Designing a nanobody against a DUF3240 domain

How does a binder cover a greasy patch while also satisfying the charged and polar groups around it? That is the problem at this site on a DUF3240 domain-containing protein from Chromatiales, where nonpolar helix residues lie beside acidic side chains and loops with exposed backbone.

Target sequence: MNATRLDDIQEEENEALLTLVLPPALSDMLVDWLLEQPEVEGFISLPVNGHGGSEHSMSAAEKVAGYRKGWMVQTHMPQKAACELLGRLKQQFRGSDVHYWMMPLIVGGHLE

Starting nanobody: EVQLVESGGGLVQAGGSLRLSCVASGISLSLSMNAWYRQPPGNERDWVATIINGMTGAADSVKGRFTVSRDNAKNTLYLQMNSLEPEDTATYYCWDSKGDIWGQGTLVTVSS

This is the structural model for those sequences.
């Protein structure tokens, strides 16, 4: 009944996708910090517009536009490693208004 | 009342230096992320430099020339600007993450 693909997917369920959303003022510093972490083999980043949340934290231009500009970073690694990385991130960047979440990764790979 | 007041701007020739100050009242800077931004004439407000938790960073366009620092005893944020170029002409703003508050800006004009 189970194909080899199903078994392969189950074997990789320990990985997690870590997503960070950061203000532009922090992007270079946090990107450099991430590249120094042993668990991070690489990541992707893209510009995003944040909606909702408190207008208190928005600039005058952002209040007019109705969104906050930011950068989204995504990287995956074993879930335990992601939790350890997140712990160091929380400590090093306390007070930074970085948003994060983690999602289980069903499967990941590279087509050679 | 929480307030940030920038000072130190002015007219300077290319290659010169200026030191900007931002004095905070009603809020302590020592537990915050602070940043300098600038708005060139007719352009959007751009990030310049950030200080958080003992770390500093600067935009590529000013890296090595501008240095952000903070004196917690005086509750003051600084931007040391060296090797100024005409492209650095802008109104400079300080920002505090905790209060999400901006100063009124100080104009820097760099002549060739």
């Amino acid at each position: 009944m189970n194909a080899t693909r199903l078994d392969d997917i189950q074997e990789e369920e320990n990985e997690a996708l870590l997503t960070l959303v950061l203000p532009p003022a922090l992007s270079d510093m946090l990107v450099d910090w991430l590249l120094e972490q042993p668990e991070v083999e690489g990541f992707i980043s893209l510009p995003v517009n944040g909606h909702g949340g408190s207008e208190h934290s928005m600039s005058a231009a952002e209040k007019v536009a109705g969104y906050r500009k930011g950068w989204m970073v995504q990287t995956h690694m074993p879930q335990k490693a992601a939790c350890e990385l997140l712990g160091r991130l929380k400590q090093q960047f306390r007070g930074s208004d970085v948003h994060y979440w983690m999602m289980p990764l069903i499967v990941g790979g590279h087509l050679e | 009342e929480v307030q940030l007041v920038e000072s130190g701007g002015g007219l300077v020739q290319a290659g010169g230096s200026l030191r900007l100050s931002c004095v905070a009242s009603g809020i302590s800077l020592s537990l915050s992320m602070n940043a300098w931004y600038r708005q060139p004439p007719g352009n959007e407000r751009d990030w310049v430099a950030t200080i958080i938790n003992g770390m500093t960073g600067a935009a590529d366009s000013v890296k090595g020339r501008f240095t952000v620092s903070r004196d917690n005893a005086k509750n003051t944020l600084y931007l040391q600007m060296n090797s100024l170029e005409p492209e650095d002409t802008a109104t400079y703003y300080c920002w505090d993450s905790k209060g999400d508050i901006w100063g009124q800006g100080t104009l820097v004009t760099v002549s060739s």

All structures and binding effects here are computed, not measured. Numbering is sequential along each chain, with no antibody scheme. Mutations are always in the binder, and each candidate is built on and compared with the baseline, the best design so far.

At the start, the binder's CDR2 covers target M29 and F93, its framework meets target A25, and its CDR3 reaches the loop around target S57.

1. Is predicted binding stronger or weaker with G99S? Neither; it is about equal, and the baseline stays. Neither glycine nor serine at this CDR3 position keeps a steady hold on the target, so the new hydroxyl gains nothing evident.

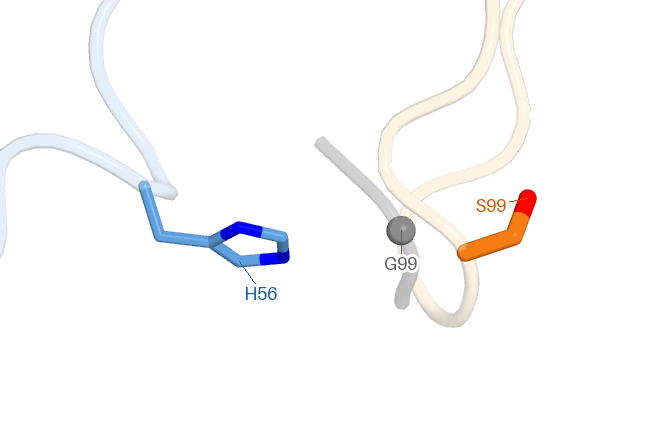
G99S near target H56, with the old side chain gray, the new one orange and target residues blue, as in all the close-ups. In every panel, a dashed line is a polar contact in that particular model; the text goes by what most predictions agree on, which may be fewer bonds.

2. True or false: T50W strengthens predicted binding. False; it weakens, and the mutation is dropped. In CDR2, T50 hydrogen-bonds to the backbone of target A25 and rests against target M29. The candidate cannot be placed reliably, but tryptophan is plausibly too large for this spot.

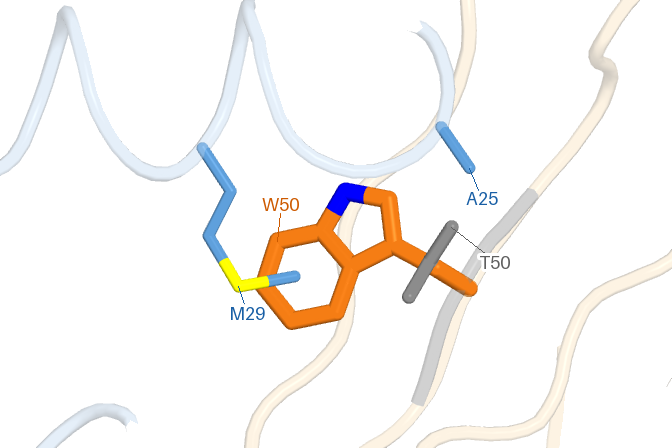
T50W laid onto the baseline pose, with target A25 and M29.

3. Would I52Y, N53H and D100Q together be expected to mature affinity? No, predicted affinity stays flat, and none is kept. The binder adopts a different pose. Residue 52 keeps target M29 but exchanges target F93 and S96 for target W33 and a hydrogen bond to target E36. Binder H53 bonds to target D32, and binder Q100 to the backbone of target Q91. One set of contacts seems simply to replace another.

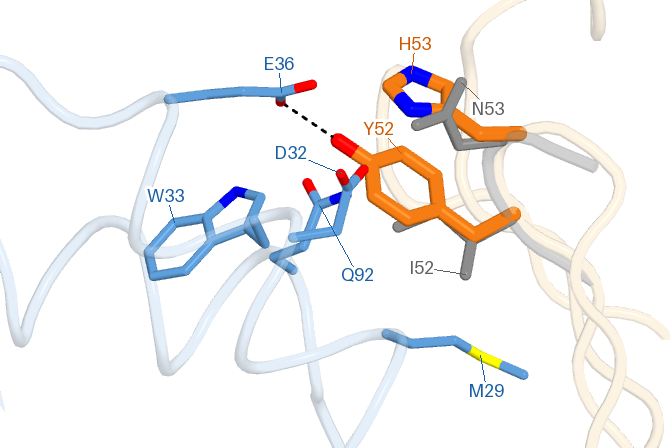
I52Y and N53H, with the old binder laid onto the new pose, beside target M29, D32, W33, E36 and Q92.

4. Is predicted binding gained or reduced with M55H? Reduced, so methionine stays. This CDR2 side chain nestles against target M29, Q92 and F93. A rigid, polar ring probably suits that largely greasy surface less well, though the candidate's placement is uncertain.

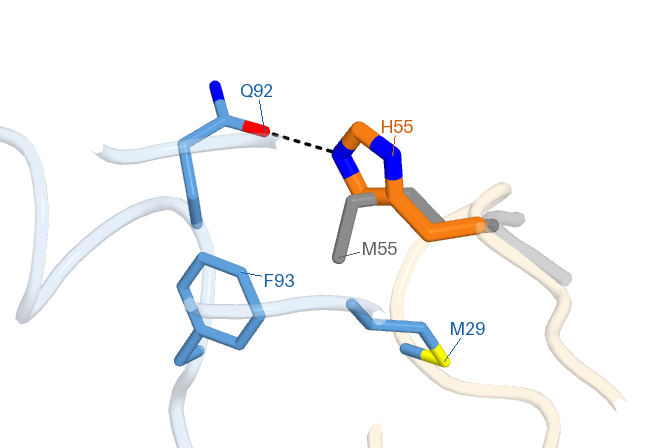
M55H with target M29, Q92 and F93.

5. Is the nanobody a worse binder than the baseline after A35W, T56V and D100M? Yes, it is predicted to bind worse, and all three are discarded. Binder A35 and T56 only graze target A25 and M29, respectively, while D100 hydrogen-bonds to the backbone of target S57. Added bulk or lost polarity could be responsible, but no dependable pose emerges to show which.

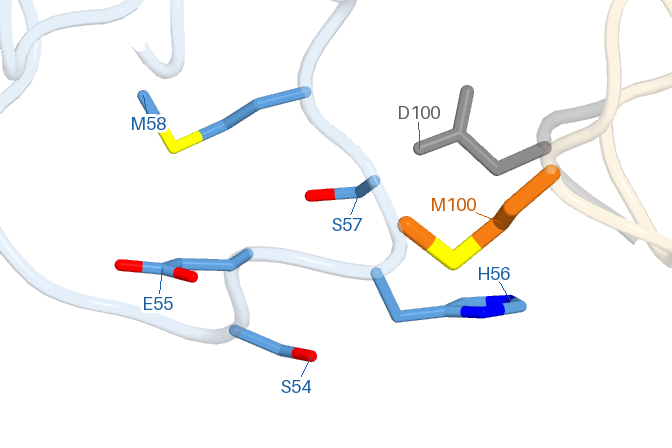
D100M laid onto the baseline pose, with target S54 through M58.

6. Does G57K make predicted binding stronger or weaker? Stronger, and this becomes the baseline. The CDR2 glycine hardly reaches target M29, whereas lysine lies along target D28 and M29 and forms a salt bridge with target D32. Its hydrocarbon stem and positive tip appear well matched to a helix that is both greasy and acidic. Binder Y37, T50 and W95 also gain contacts with target A25.

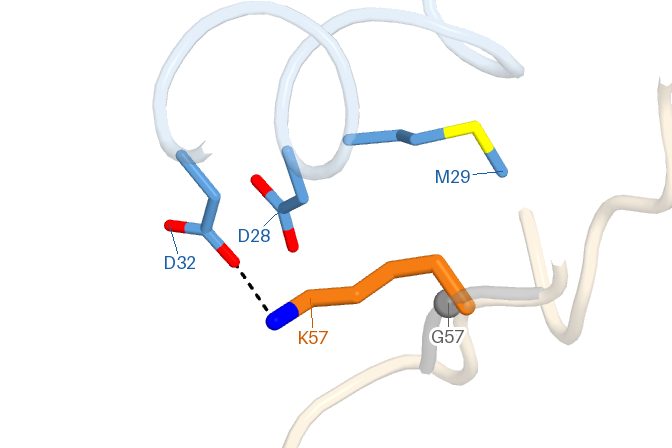
G57K with target D28, M29 and D32.

7. True or false: T50Y improves predicted binding. False; it gets far weaker, and threonine stays. T50 now fits against both target A25 and M29 while keeping its backbone hydrogen bond. Tyrosine yields no trustworthy pose. It has a hydroxyl too, but the ring carrying it probably needs too much room.

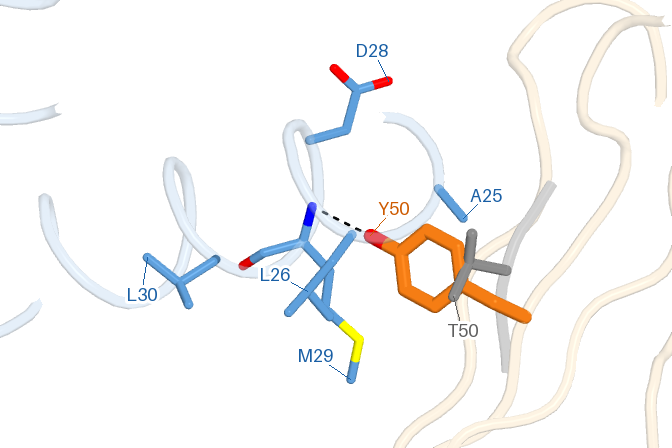
T50Y with target A25, L26, D28, M29 and L30.

8. Would L31Y count as an affinity-maturing mutation? No, computed affinity stays flat, and it is not adopted. In CDR1, leucine just brushes target G95, while tyrosine leans on target R94. Losses elsewhere may offset that gain, including the salt bridge from binder E44 to target K69 and hydrogen bonds from binder W47 and D100.

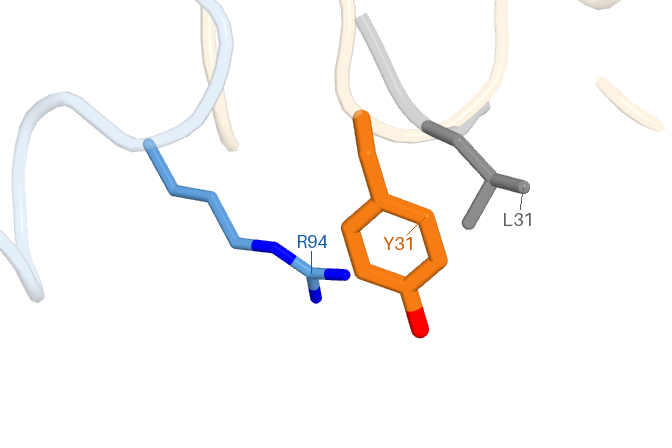
L31Y with target R94.

9. Is predicted binding gained or reduced with T50S, S97I and D100V? Reduced, so the baseline stands. Binder S50 makes only faint contact with target A25 and M29. In CDR3, I97 trades a hydrogen bond to the backbone of target G95 for contact with target P23 and S96. V100 loses aspartate's hydrogen bond to target S57 and salt bridge with target R68. The combined polar losses may outweigh the new packing.

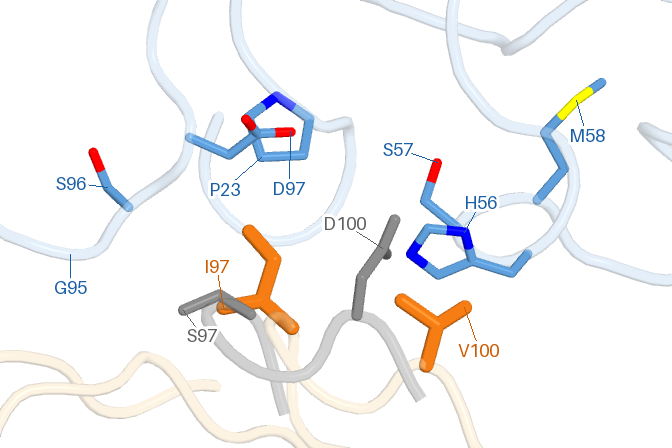
D100V and S97I with target P23, H56 to M58 and G95 to D97.

10. Do S32G, N53S and T56I make a worse binder than the baseline? Yes, a far worse one by prediction, and none is retained. Binder S32 and T56 have little target contact, but N53 hydrogen-bonds to the backbone of target Q92 and R94. Serine may be too short to do so, although the mutations are not separated and the pose is unresolved.

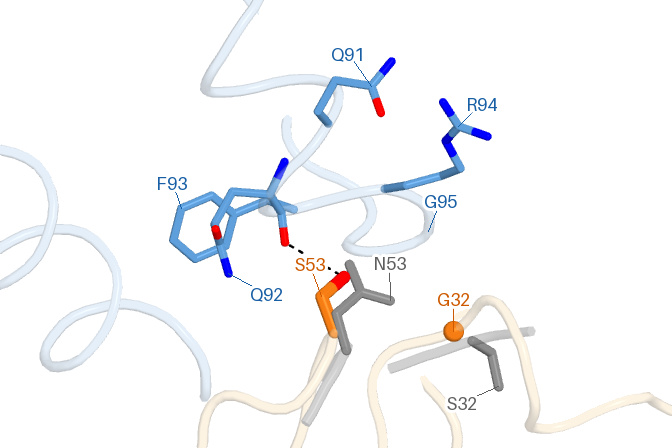
N53S and S32G with target Q91 through G95.

11. Stronger or weaker: what is predicted for K57Y? Far weaker, so lysine stays. Tyrosine offers bulk but no positive charge to pair with target D32, a likely reason for the drop. The candidate has no credible placement to confirm it.

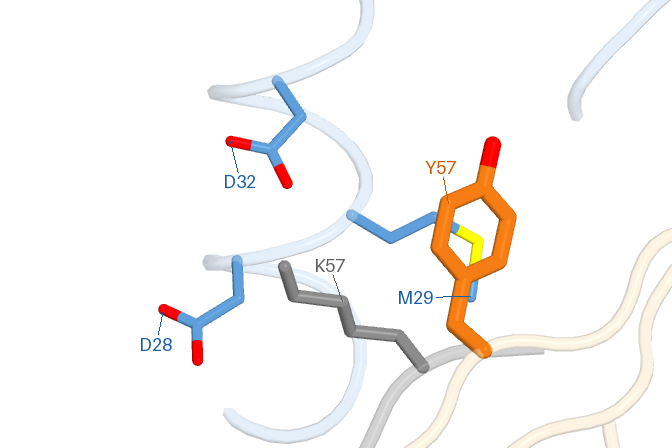
K57Y with target D28, M29 and D32.

12. True or false: S32T, N53I and D100E strengthen predicted binding. False; it is far weaker, and they are set aside. Isoleucine's side chain cannot make the hydrogen bonds of binder N53, and glutamate extends the charge that binder D100 presents to target R68. Binder S32 only skims target G95. With no settled pose, the cause remains open.

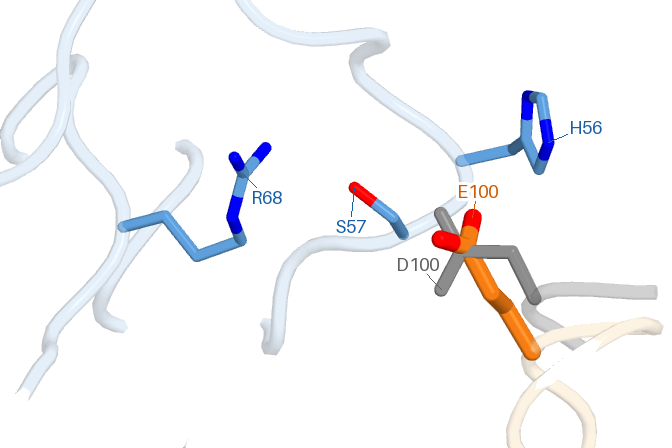
D100E with target H56, S57 and R68.

13. Would K57S be expected to mature affinity? No, predicted affinity erodes sharply, and the baseline holds. Serine lacks both lysine's reach along target D28 and M29 and its charge for target D32. The pose is uncertain, but glycine, tyrosine and serine all trail lysine, suggesting that a long, positive side chain matters here.

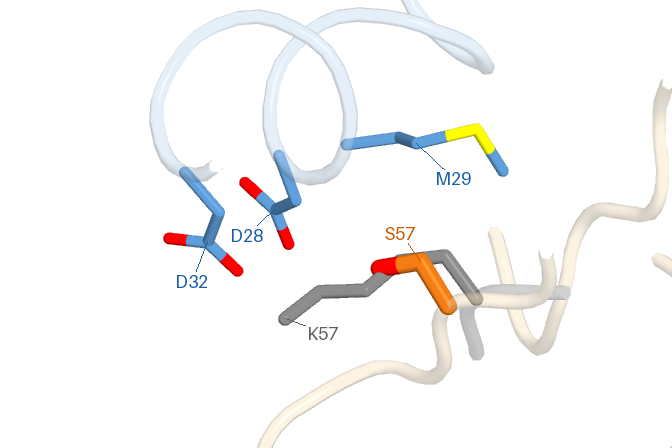
K57S with target D28, M29 and D32.

14. Is computed binding gained or reduced with T50V, I52H and D100T? Reduced, and none is carried forward. Valine resembles threonine in shape but lacks its hydroxyl, and binder residue 50 loses its hydrogen bond to target A25. Binder T100 makes no lasting contact. Binder H52 adds a bond to the backbone of target R94, apparently too little to compensate.

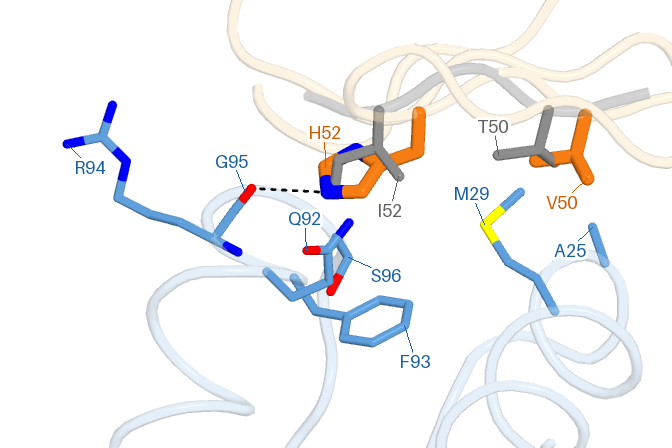
I52H and T50V with target A25, M29 and Q92 through S96.

15. Does T50W make a worse binder than the baseline now that K57 is present? Yes, predicted binding is far worse, and threonine remains. Again the candidate finds no convincing pose, consistent with a large ring crowding the spot where threonine meets target A25 and M29.

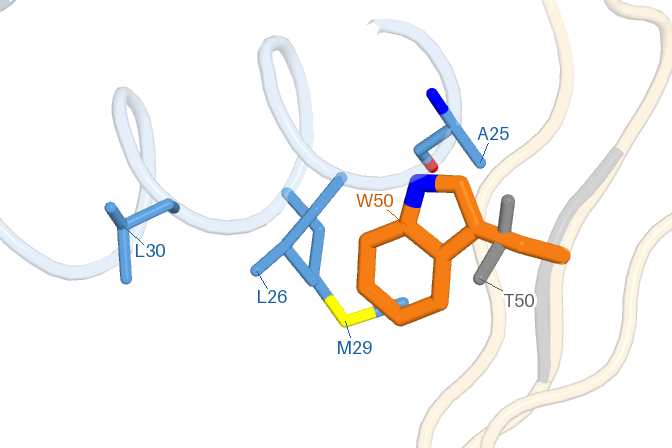
T50W laid onto the baseline pose, with target A25, L26, M29 and L30.

16. Is predicted binding stronger or weaker with D100N? Stronger, and this is the new baseline. Asparagine stays against target S57 and hydrogen-bonds to its backbone, but gives up the salt bridge with target R68. Binder W47 and W102 lose hydrogen bonds too, so the contacts do not explain the gain. A neutral amide may be cheaper to pull out of water than a carboxylate.

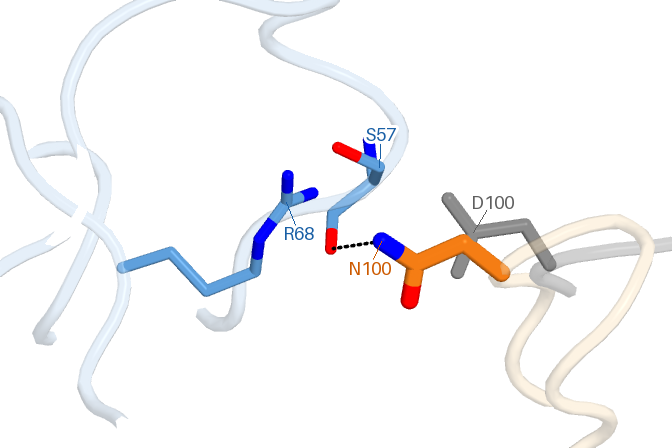
D100N with target S57 and R68.

17. True or false: M33A, I52L and N53H strengthen predicted binding. True, and all three join the baseline. In CDR1, A33 keeps contact with target L26, leaves target S96 and gains a backbone-to-backbone hydrogen bond with target G95. Binder L52 still covers target M29 and F93. Binder H53 gives up the bond to target Q92 but lies against target R94 and bonds to its backbone. The trio may fit this loop more closely, though no member can be credited alone.

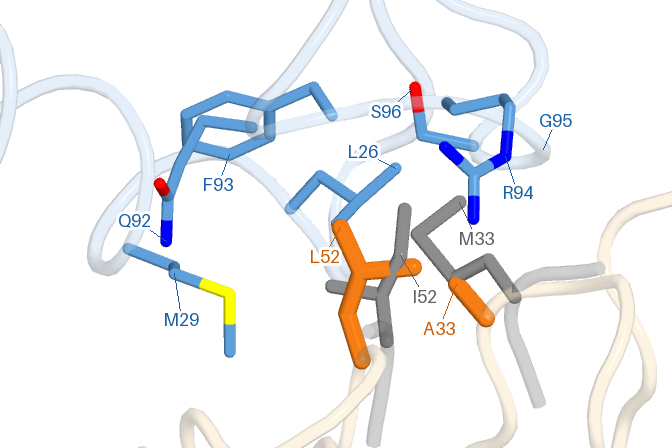
I52L and M33A with target L26, M29 and Q92 through S96.

18. Would G99R be considered affinity-maturing? No, predicted affinity is level, so glycine stays. Glycine sits at the fringe of target H56 and S57, and arginine merely grazes target H56, finding no partner for its charge.

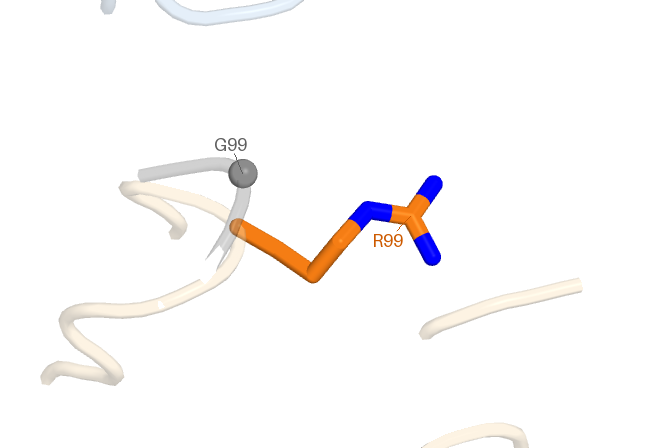
G99R, with no target residue near enough to be drawn.

19. Is predicted binding gained or reduced with S32A, A33F and N100R? Reduced, and the baseline is unchanged. Binder A32 remains peripheral, while F33 adds contact with target P23 and S96 but loses the backbone bond to target G95. Binder R100 gives up asparagine's hydrogen bonds to target S57 and E62, and gains a salt bridge with target D97 while approaching the like-charged target R68. Lost bonds and repulsion may both contribute.

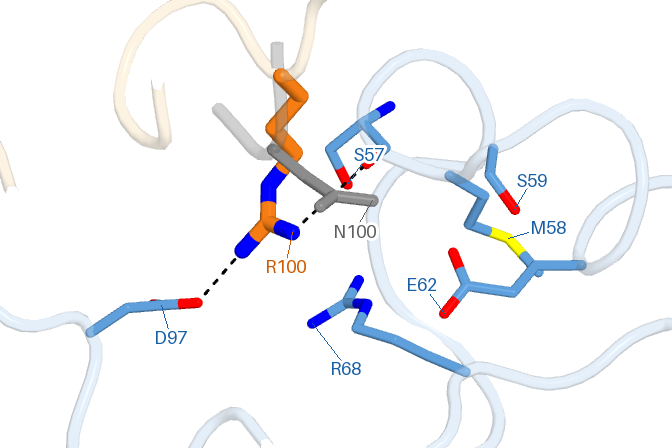
N100R with target S57, M58, S59, E62, R68 and D97.

The best design is candidate 17, carrying M33A, I52L, N53H, G57K and D100N. It is predicted to bind far better than the starting nanobody, with moderate confidence in the modelled interface.

Final sequence: EVQLVESGGGLVQAGGSLRLSCVASGISLSLSANAWYRQPPGNERDWVATILHGMTKAADSVKGRFTVSRDNAKNTLYLQMNSLEPEDTATYYCWDSKGNIWGQGTLVTVSS

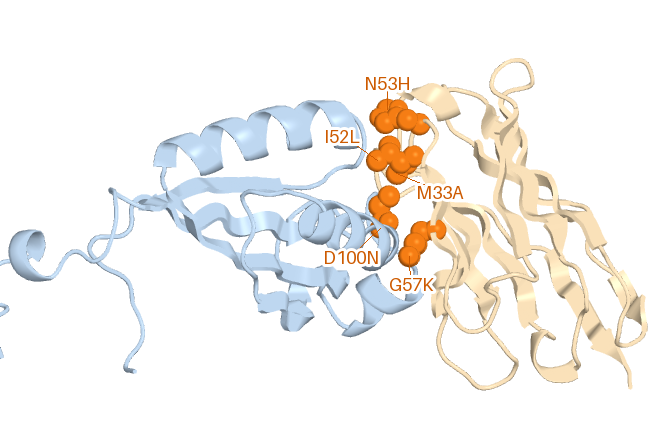
The final complex, with the target pale blue, the binder pale orange and side chains that differ from the start as orange spheres.

So what does this target want? On its helix, the predictions favor a small hydrogen-bonding threonine at binder position 50, with binder Y37, W47 and W95 also gathered around target A25. They favor nonpolar side chains at binder positions 52 and 55 over target M29 and F93, and a long, positive lysine at binder position 57 to reach target D32.

At the loops, they favor a neutral amide at binder position 100 beside target S57. Binder A33 and H53, adopted together with L52, bond to the backbone of target G95 and R94, and binder S97 also bonds to target G95. The predictions argue against large rings at binder position 50, histidine at 55 and losing the lysine at 57, and they show little return from the mutations tried at 31 and 99.